# A minibinder against a SusF/SusE family protein

The target was a SusF/SusE family outer membrane protein from Prevotellaceae, or possibly one domain of it: MTYKWTKLANQNPTEFKYVSLIGVGGKWNEGDDIDLKQVAPHNWYLAKQEIPAGGLKIRADHKWRDDGNWGFAEGQKYESKGTLITSGGSGNIPVPAGTYNIYFNDITGAYAFVEVK

The starting binder had 94 residues: GNAIIPLKLGKLYFVLMITLKSESDDLTDPEYSSLTFTFTDSNGDLWEKTITRPSRKKLISVLKEIKEFFGNEPVSEEDVEEAIEEFLEVLVND

The predicted pose of the binder on its target:
């Protein structure tokens, strides 16, 4: 395996205890987080989550960490799959109202909101 | 360009990033350029693999190699085949 794959750089990634949605239904307060489950290393998943309109962000450990606070880059338009930026003015993710299977990688910021039909 | 592929492999759910790159002039048709896969292992390290002239067989091999990064996770042969088909459909239809 390792002979066929190239390690890009030594990473010292933060190990987060929680990765969650915040802002769902306009609920941005302490205790409003909706936790994702770490189903593979640094990969987080939540099945069949109902999302009302209004925007949300992804954050680590139920707080606004500089290294665990993900959202859209300035001017980013909604797509069901893409890459989020960490902190430094990241904006809300304007997920359309619907029910989704949600994927997120806390190293790359890669995300997917896969609509359940 | 980059593609984001959400994948399910048994009870493992992850996001794979794929970059299409052009190679030398020997690849006169863009369909035969290269794909670079970026994957996050169990330690949070990023790994990269590049295949040239991608084919169904090579893509299946990449997914099986990714499965090996997860070690002893119980993944049935049927789950692997299902993941391979979803993986290939995303690549073809994007």
């Amino acid at each position: 395996m390792t002979y066929k794959w190239t390690k890009l750089a030594n990473q010292n990634p933060t190990e987060f205890k929680y990765v969650s949605l915040i802002g769902v239904g306009g609920k941005w307060n302490e205790g409003d987080d909706i936790d994702l489950k770490q189903v593979a290393p640094h990969n987080w998943y939540l099945a069949k989550q109902e999302i009302p309109a209004g925007g949300l962000k992804i954050r680590a450990d139920h707080k606004w960490r500089d290294d665990g606070n993900w959202g859209f880059a300035e001017g980013q338009k909604y797509e069901s799959k893409g890459t989020l930026i960490t902190s430094g003015g990241s904006g809300n993710i304007p997920v359309p109202a619907g029910t989704y299977n949600i994927y997120f990688n806390d190293i790359t910021g890669a995300y997917a909101f896969v609509e359940v039909k | 360009g980059n593609a984001i592929i959400p994948l399910k492999l048994g009870k493992l759910y992850f996001v794979l990033m794929i970059t299409l790159k052009s190679e030398s002039d020997d690849l006169t048709d863009p369909e035969y350029s290269s794909l670079t896969f970026t994957f996050t292992d169990s330690n949070g390290d990023l790994w990269e693999k590049t295949i040239t002239r991608p084919s169904r067989k090579k893509l299946i091999s990449v997914l099986k190699e990714i499965k090996e990064f997860f070690g002893n996770e119980p993944v049935s042969e049927e789950d692997v085949e299902e993941a391979i088909e979803e993986f290939l459909e995303v690549l073809v239809n994007d």

The site had two parts. Binder strands 1 and 2 lay against a target sheet carrying Val39, Tyr45, Tyr103 and Ala110. Binder strand 4 paired with the target's N-terminal segment through backbone hydrogen bonds, while strands 3 and 4 and the helix surrounded target Trp5.

Every structure and outcome here came from a computer model, not from an assay. Each design was made from the running best and compared with it.

## Around the target's N-terminal segment

The first replacement, F39V, shrank a strand 3 residue that packed against target Trp5. The predicted effect was positive, and this design became the running best. Valine kept the contact, while binder Glu65 gained packing against Trp5 and binder Val15 reached target Phe104. A smaller, strand-favoring side chain may have let its neighbors settle closer.

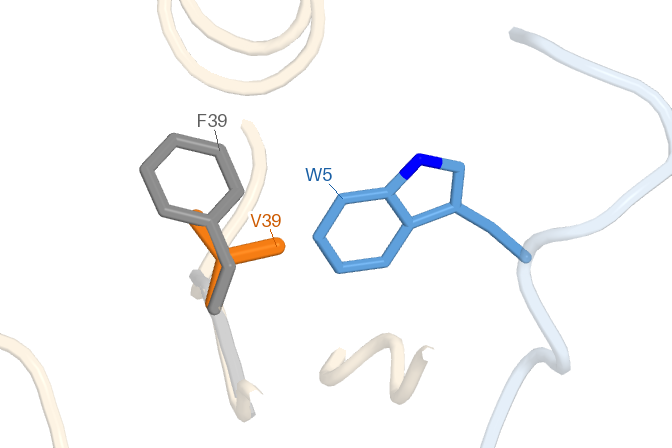
F39V beside target Trp5, with the old side chain gray, the new one orange and target residues blue. Dashes in these pictures mark polar contacts in a single prediction; the text follows the consensus of the predictions, so the two can differ.

D45L and L46E altered strand 4, where Asp45 formed a salt bridge with target Lys7 and Leu46 packed against target Leu8 and Ile107. The predicted effect was strongly negative, and the complex could not be modelled reliably. Losing the ion pair or placing a charge among hydrophobic groups could each have been responsible.

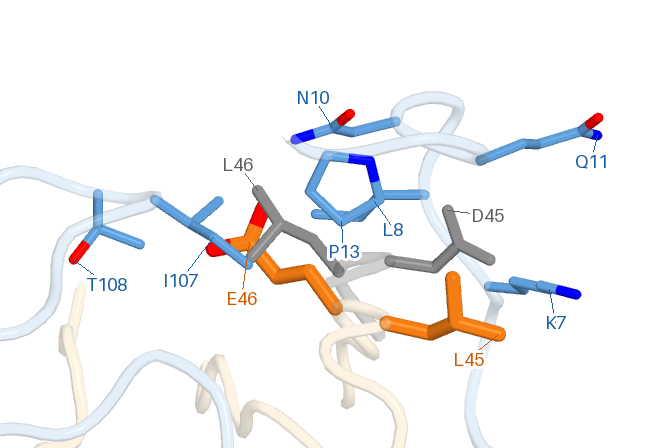
D45L and L46E near target Lys7, Leu8 and Ile107.

M17Y and F69L came next. Binder Met17 had touched target Thr108 and Ala110, and binder Phe69 had touched target Trp5. This pair had a negative predicted effect. Neither new side chain held a steady contact, so either loss might have mattered.

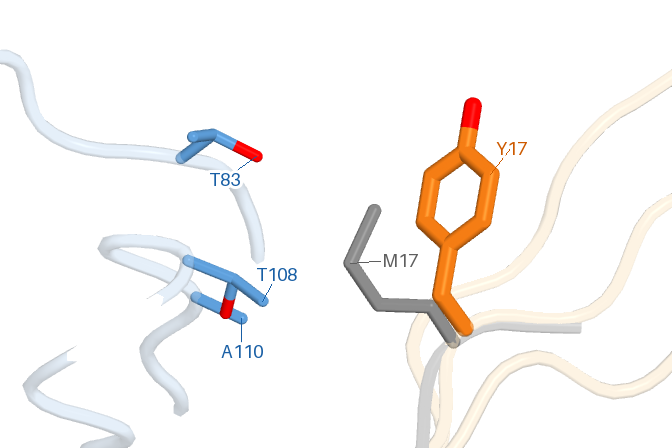
M17Y near target Thr83, Thr108 and Ala110.

## The sheet face and its borders

L7N and Y13R changed binder Leu7, which grazed target Tyr103, and binder Tyr13, which lay against target Val39, Tyr45 and Tyr103. The predicted effect was large and negative, with no dependable binding arrangement. Both replacements made the sheet-facing strands more polar, but their contributions could not be separated here.

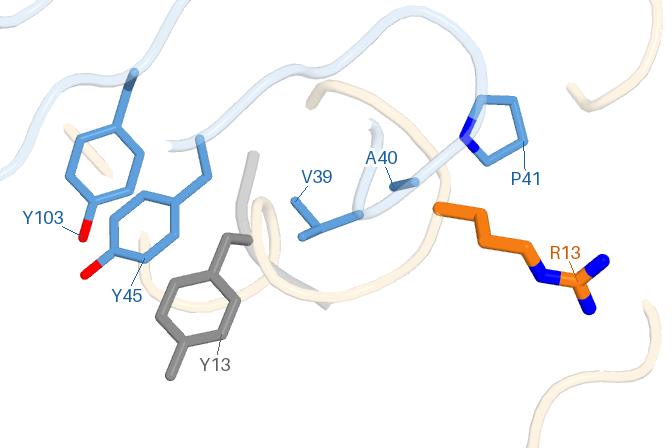
Y13R laid onto the earlier design's pose, near target Val39, Tyr45 and Tyr103.

Y13R was then combined with N72K, in a binder loop with no lasting target contact. The predicted effect was positive, making this the running best. Arg13 kept all three of the tyrosine's partners, plausibly because its long chain and flat guanidinium group can lie against aromatic rings. Lys72 stayed clear of the target. The comparison cast suspicion on L7N in the previous design, without showing which replacement helped in this one.

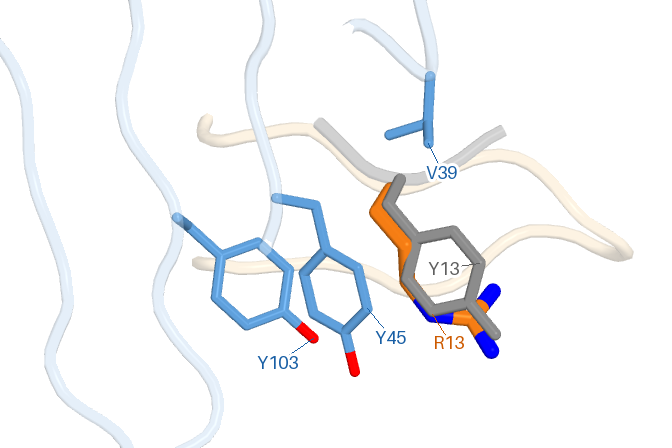
Y13R with target Val39, Tyr45 and Tyr103.

L46Y enlarged the binder leucine that touched target Leu8, Ile107 and Thr108. On its own, it had a strongly negative predicted effect. Tyrosine kept the backbone bond to Leu8 and reached target Gln11, but lost Thr108, and binder Lys49 stopped packing against target Tyr3. The ring probably fitted this hydrophobic patch less well.

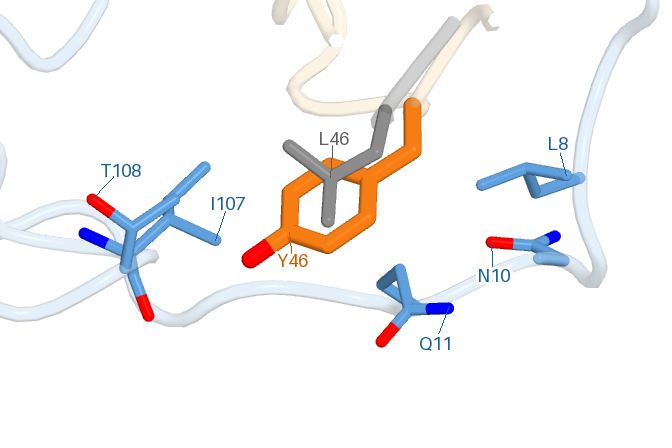
L46Y among target Leu8, Gln11, Ile107 and Thr108.

V15L and F37Y enlarged two more binder residues. Val15 had a backbone bond to target Asn43 and packed against Asn105 and Ala110, while Phe37 touched target Trp5. The predicted effect was sharply negative. Tyr37 retained Trp5, and Leu15 reached target Tyr103, Phe104 and Tyr111, but binder Ile4, Met17 and Thr40 each lost a contact. Added bulk may have displaced the neighboring strands.

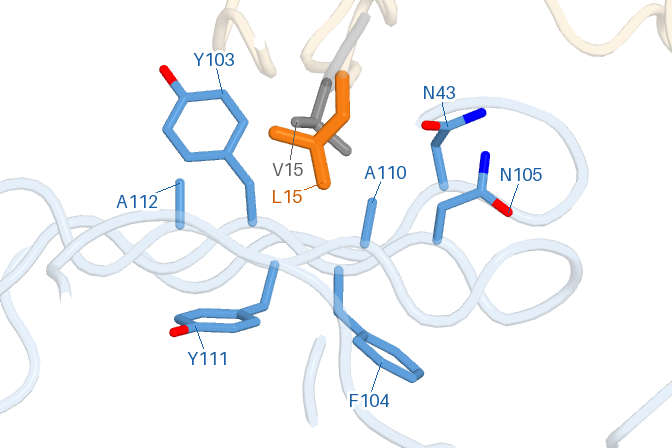
V15L with target Asn43, Tyr103, Phe104, Ala110 and Tyr111.

## The helix beside target Trp5

E65L replaced a helix glutamate that both hydrogen-bonded to target Trp5 and packed against it. A large negative effect was predicted, and the binder could no longer be placed with confidence. A purely hydrophobic side chain apparently did not suit this position.

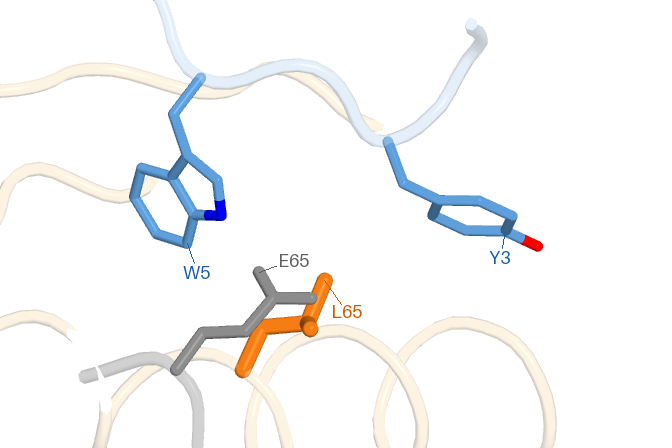
E65L near target Tyr3 and Trp5.

E65Q altered the same glutamate, together with S42N at a binder loop residue touching target Pro41. The predicted effect was strongly negative. Both new residues preserved the old contacts, including the hydrogen bond, although binder Thr40 lost target His42 and binder Phe70 lost Pro41. The cause might have been a shift near the loop or the missing charge.

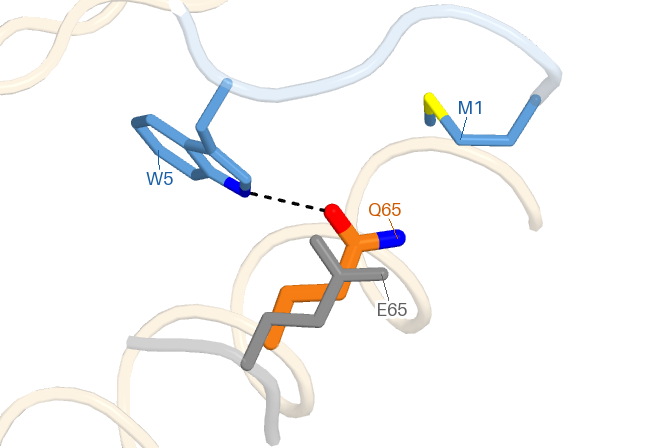
E65Q near target Met1 and Trp5.

E65R was paired with V62I, at a helix residue that only brushed target Trp5. The predicted effect was neutral, and the running best stood. Ile62 remained marginal, while Arg65 left Trp5 and hydrogen-bonded to the backbone of target Met1. Binder Trp47 and Phe69 also reached target Thr2. The bond to Trp5 therefore seemed dispensable when other contacts took its place.

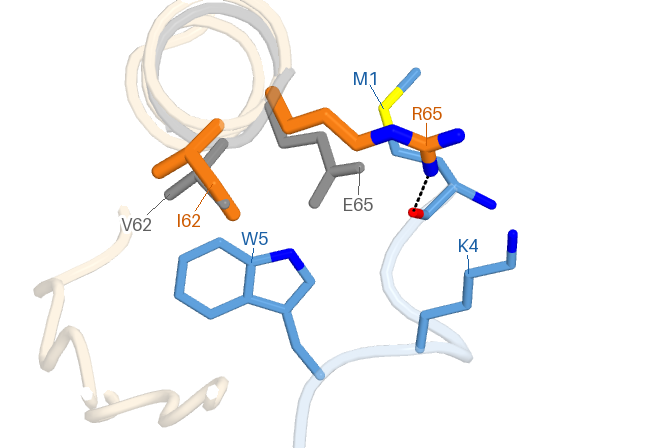
E65R and V62I near target Met1, Lys4 and Trp5.

## Strand pairing and nearby helix contacts

N43D and E48I changed binder Asn43, lightly touching target Pro13, Glu15 and His42, and binder Glu48, which paired with the backbone of target Thr6 and packed against Leu8. The predicted effect was strongly negative, leaving the complex uncertain. Asp43 might have been repelled by Glu15, or isoleucine might have fitted poorly beside Leu8.

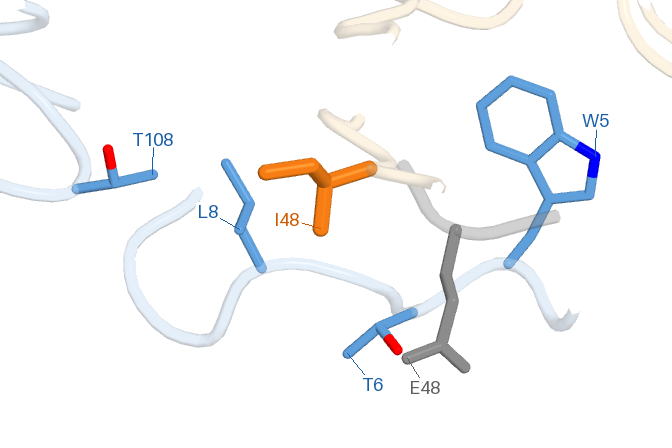
E48I near target Trp5, Thr6, Leu8 and Thr108.

E48H revisited that strand position alongside L12A, which trimmed a binder leucine grazing target Val39 and Ala40. Here too the predicted effect was large and negative, with no trustworthy arrangement. Histidine can still make backbone bonds, so the cause more likely lay in side-chain fit or the binder's own fold.

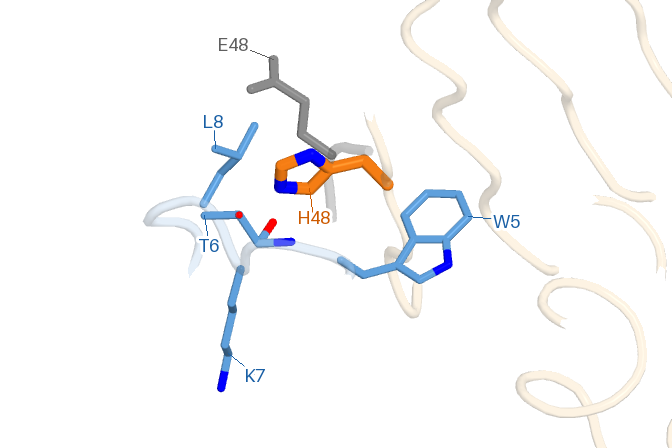
E48H laid onto the earlier design's pose, beside target Trp5, Thr6, Lys7 and Leu8.

F69M and D94N replaced the helix phenylalanine on target Trp5 and the binder's terminal aspartate, which formed a salt bridge with target Lys81. Together they had a strongly negative predicted effect. Met69 still touched Trp5, but Asn94 held no steady contact and binder Thr40 lost target His42. Either the lost ring or the lost ion pair could have contributed.

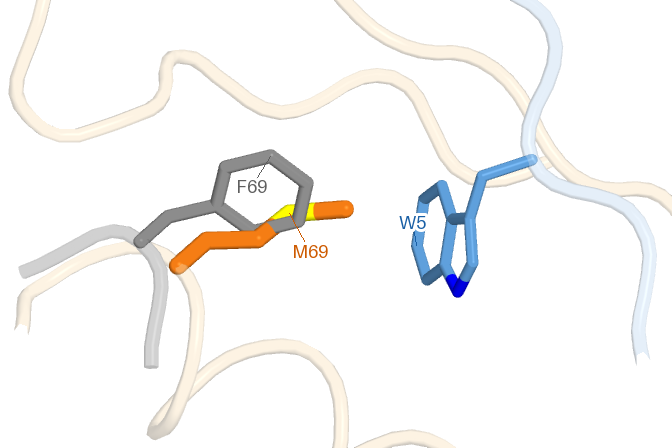
F69M beside target Trp5.

L46V shortened the binder side chain lying against target Leu8, Ile107 and Thr108. The predicted effect was negative. Valine kept its backbone bond and packing with Leu8 but reached neither of the others, and a new bond from binder Asp45 to target Asn10 did not compensate. With tyrosine also unfavorable, this patch seemed to prefer leucine's size and shape.

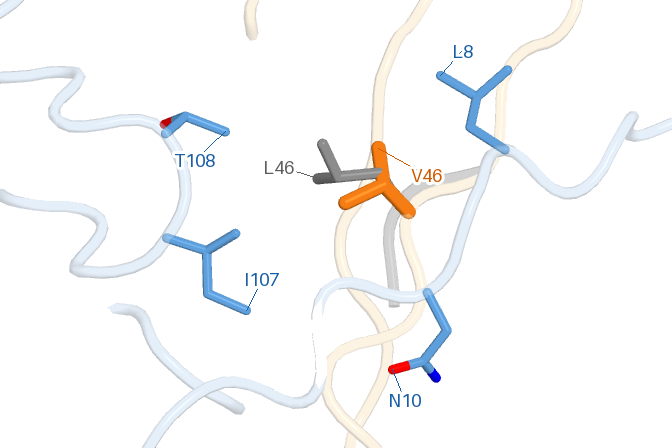
L46V near target Leu8, Asn10, Ile107 and Thr108.

F69R and D94N again changed the binder's contacts with target Trp5 and Lys81. The predicted effect was positive, and this design became the running best. Arg69 packed against Trp5, Asn94 hydrogen-bonded to Lys81, and binder Val15 gained target Tyr103 and Tyr111, though a few contacts elsewhere were lost. Because the F69M design also carried D94N, arginine accounted for the difference between the two, perhaps through a cation–π interaction with the indole ring.

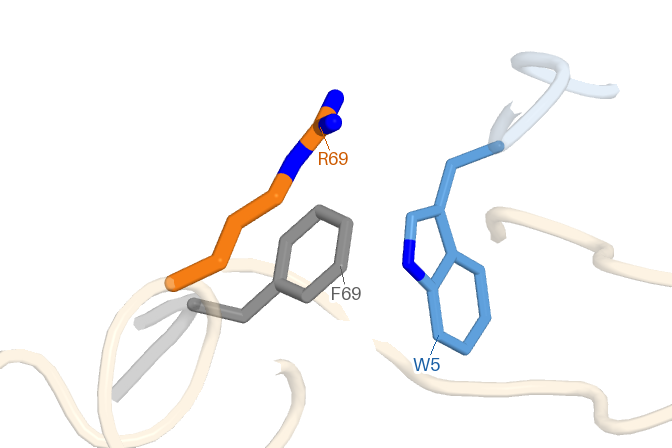
F69R beside target Trp5.

## Along binder strand 4

T38I changed a binder residue with no stable target contact, while E48S shortened the glutamate lying along target Thr6 and Leu8. The predicted effect was strongly negative, and the binder's placement became unreliable. Serine may have been too short to pack against Leu8, although T38I could also have contributed.

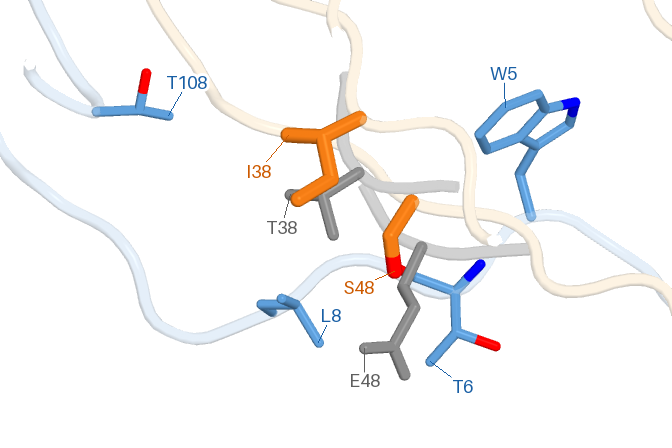
E48S and T38I laid onto the earlier design's pose, near target Trp5, Thr6 and Leu8.

E23K reversed a charge in a binder loop without steady target contacts. Its partner, K49V, replaced a lysine that bonded to the backbone of target Tyr3 and packed against Tyr3 and Trp5. A large negative effect was predicted, with no convincing complex. Valine's lack of reach and of a polar tip offered a plausible explanation.

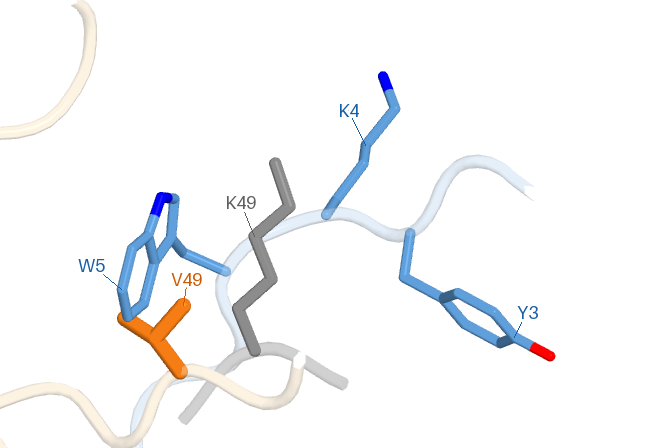
K49V laid onto the earlier design's pose, near target Tyr3, Lys4 and Trp5.

E48S and K49V were then combined, changing adjacent binder residues that contacted target Tyr3, Trp5, Thr6 and Leu8. The predicted effect was again strongly negative, and no reliable arrangement emerged. This fitted a need for long side chains here, though neither replacement was tested alone.

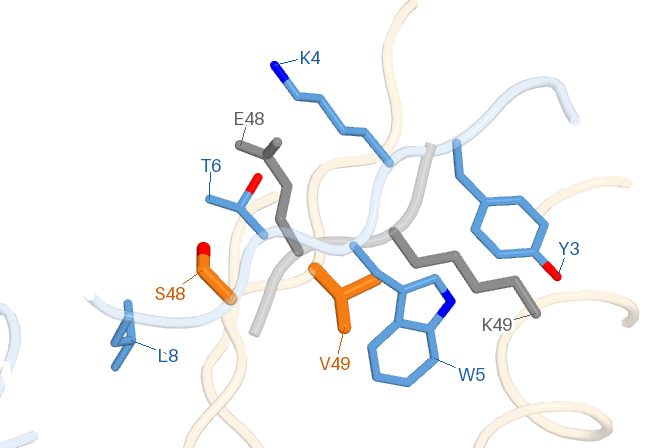
E48S and K49V along target Tyr3, Trp5, Thr6 and Leu8.

D45Q removed the binder charge paired with target Lys7. The predicted effect was neutral, so the replacement was not kept. Glutamine still packed against Lys7 and formed hydrogen bonds to target Asn10 and the backbone of Gln11, apparently offsetting the lost salt bridge.

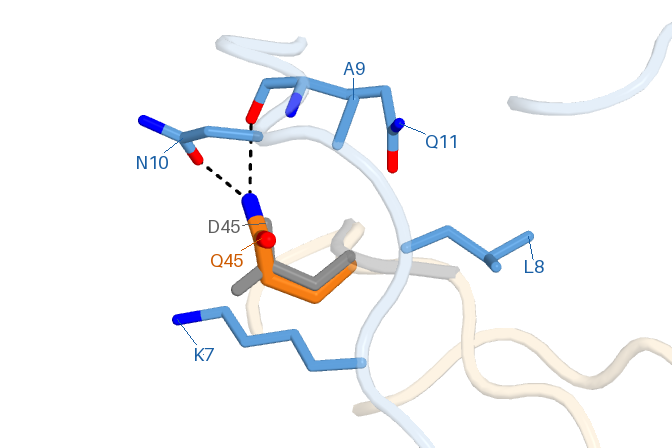
D45Q with target Lys7, Asn10 and Gln11.

## What the target favors

The best design carried F39V, Y13R, N72K, F69R and D94N. Its interface was modelled with confidence, and the predicted effect relative to the start was strongly positive.

Its sequence was: GNAIIPLKLGKLRFVLMITLKSESDDLTDPEYSSLTFTVTDSNGDLWEKTITRPSRKKLISVLKEIKERFGKEPVSEEDVEEAIEEFLEVLVNN

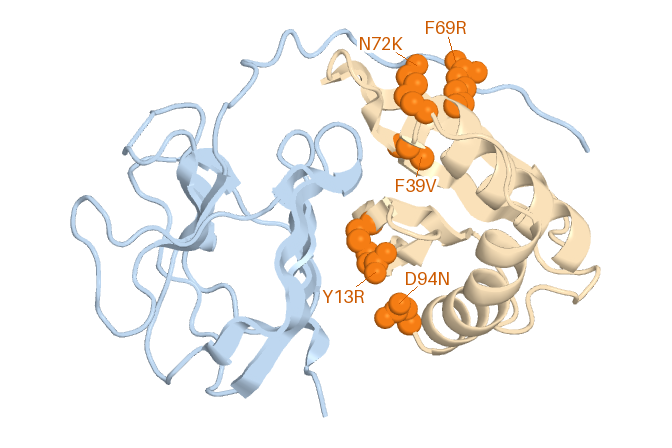
The final complex, with the target pale blue, the binder pale orange and side chains that differ from the start as orange spheres.

Around target Trp5, the predictions favored binder Val39 over phenylalanine and Arg69 over methionine, with Phe37, Trp47 and Ile66 completing the packing. Binder position 65 tolerated glutamate or, alongside V62I, arginine, but not leucine.

Along the target's N-terminal segment, they favored backbone pairing through binder positions 46 and 48, with leucine at 46 to reach target Leu8 and Ile107. The long, charged binder residues Glu48 and Lys49 seemed worth keeping, though they were only changed in paired designs. Binder position 45 accepted aspartate or glutamine.

On the sheet, the favored designs placed binder Ile4, Pro6 and a compact Val15 against the surface around target Tyr103 and Ala110, with arginine or tyrosine at binder position 13. The predictions argued against tyrosine or valine at 46 and, less certainly, against enlarging Val15 or making Leu7 polar.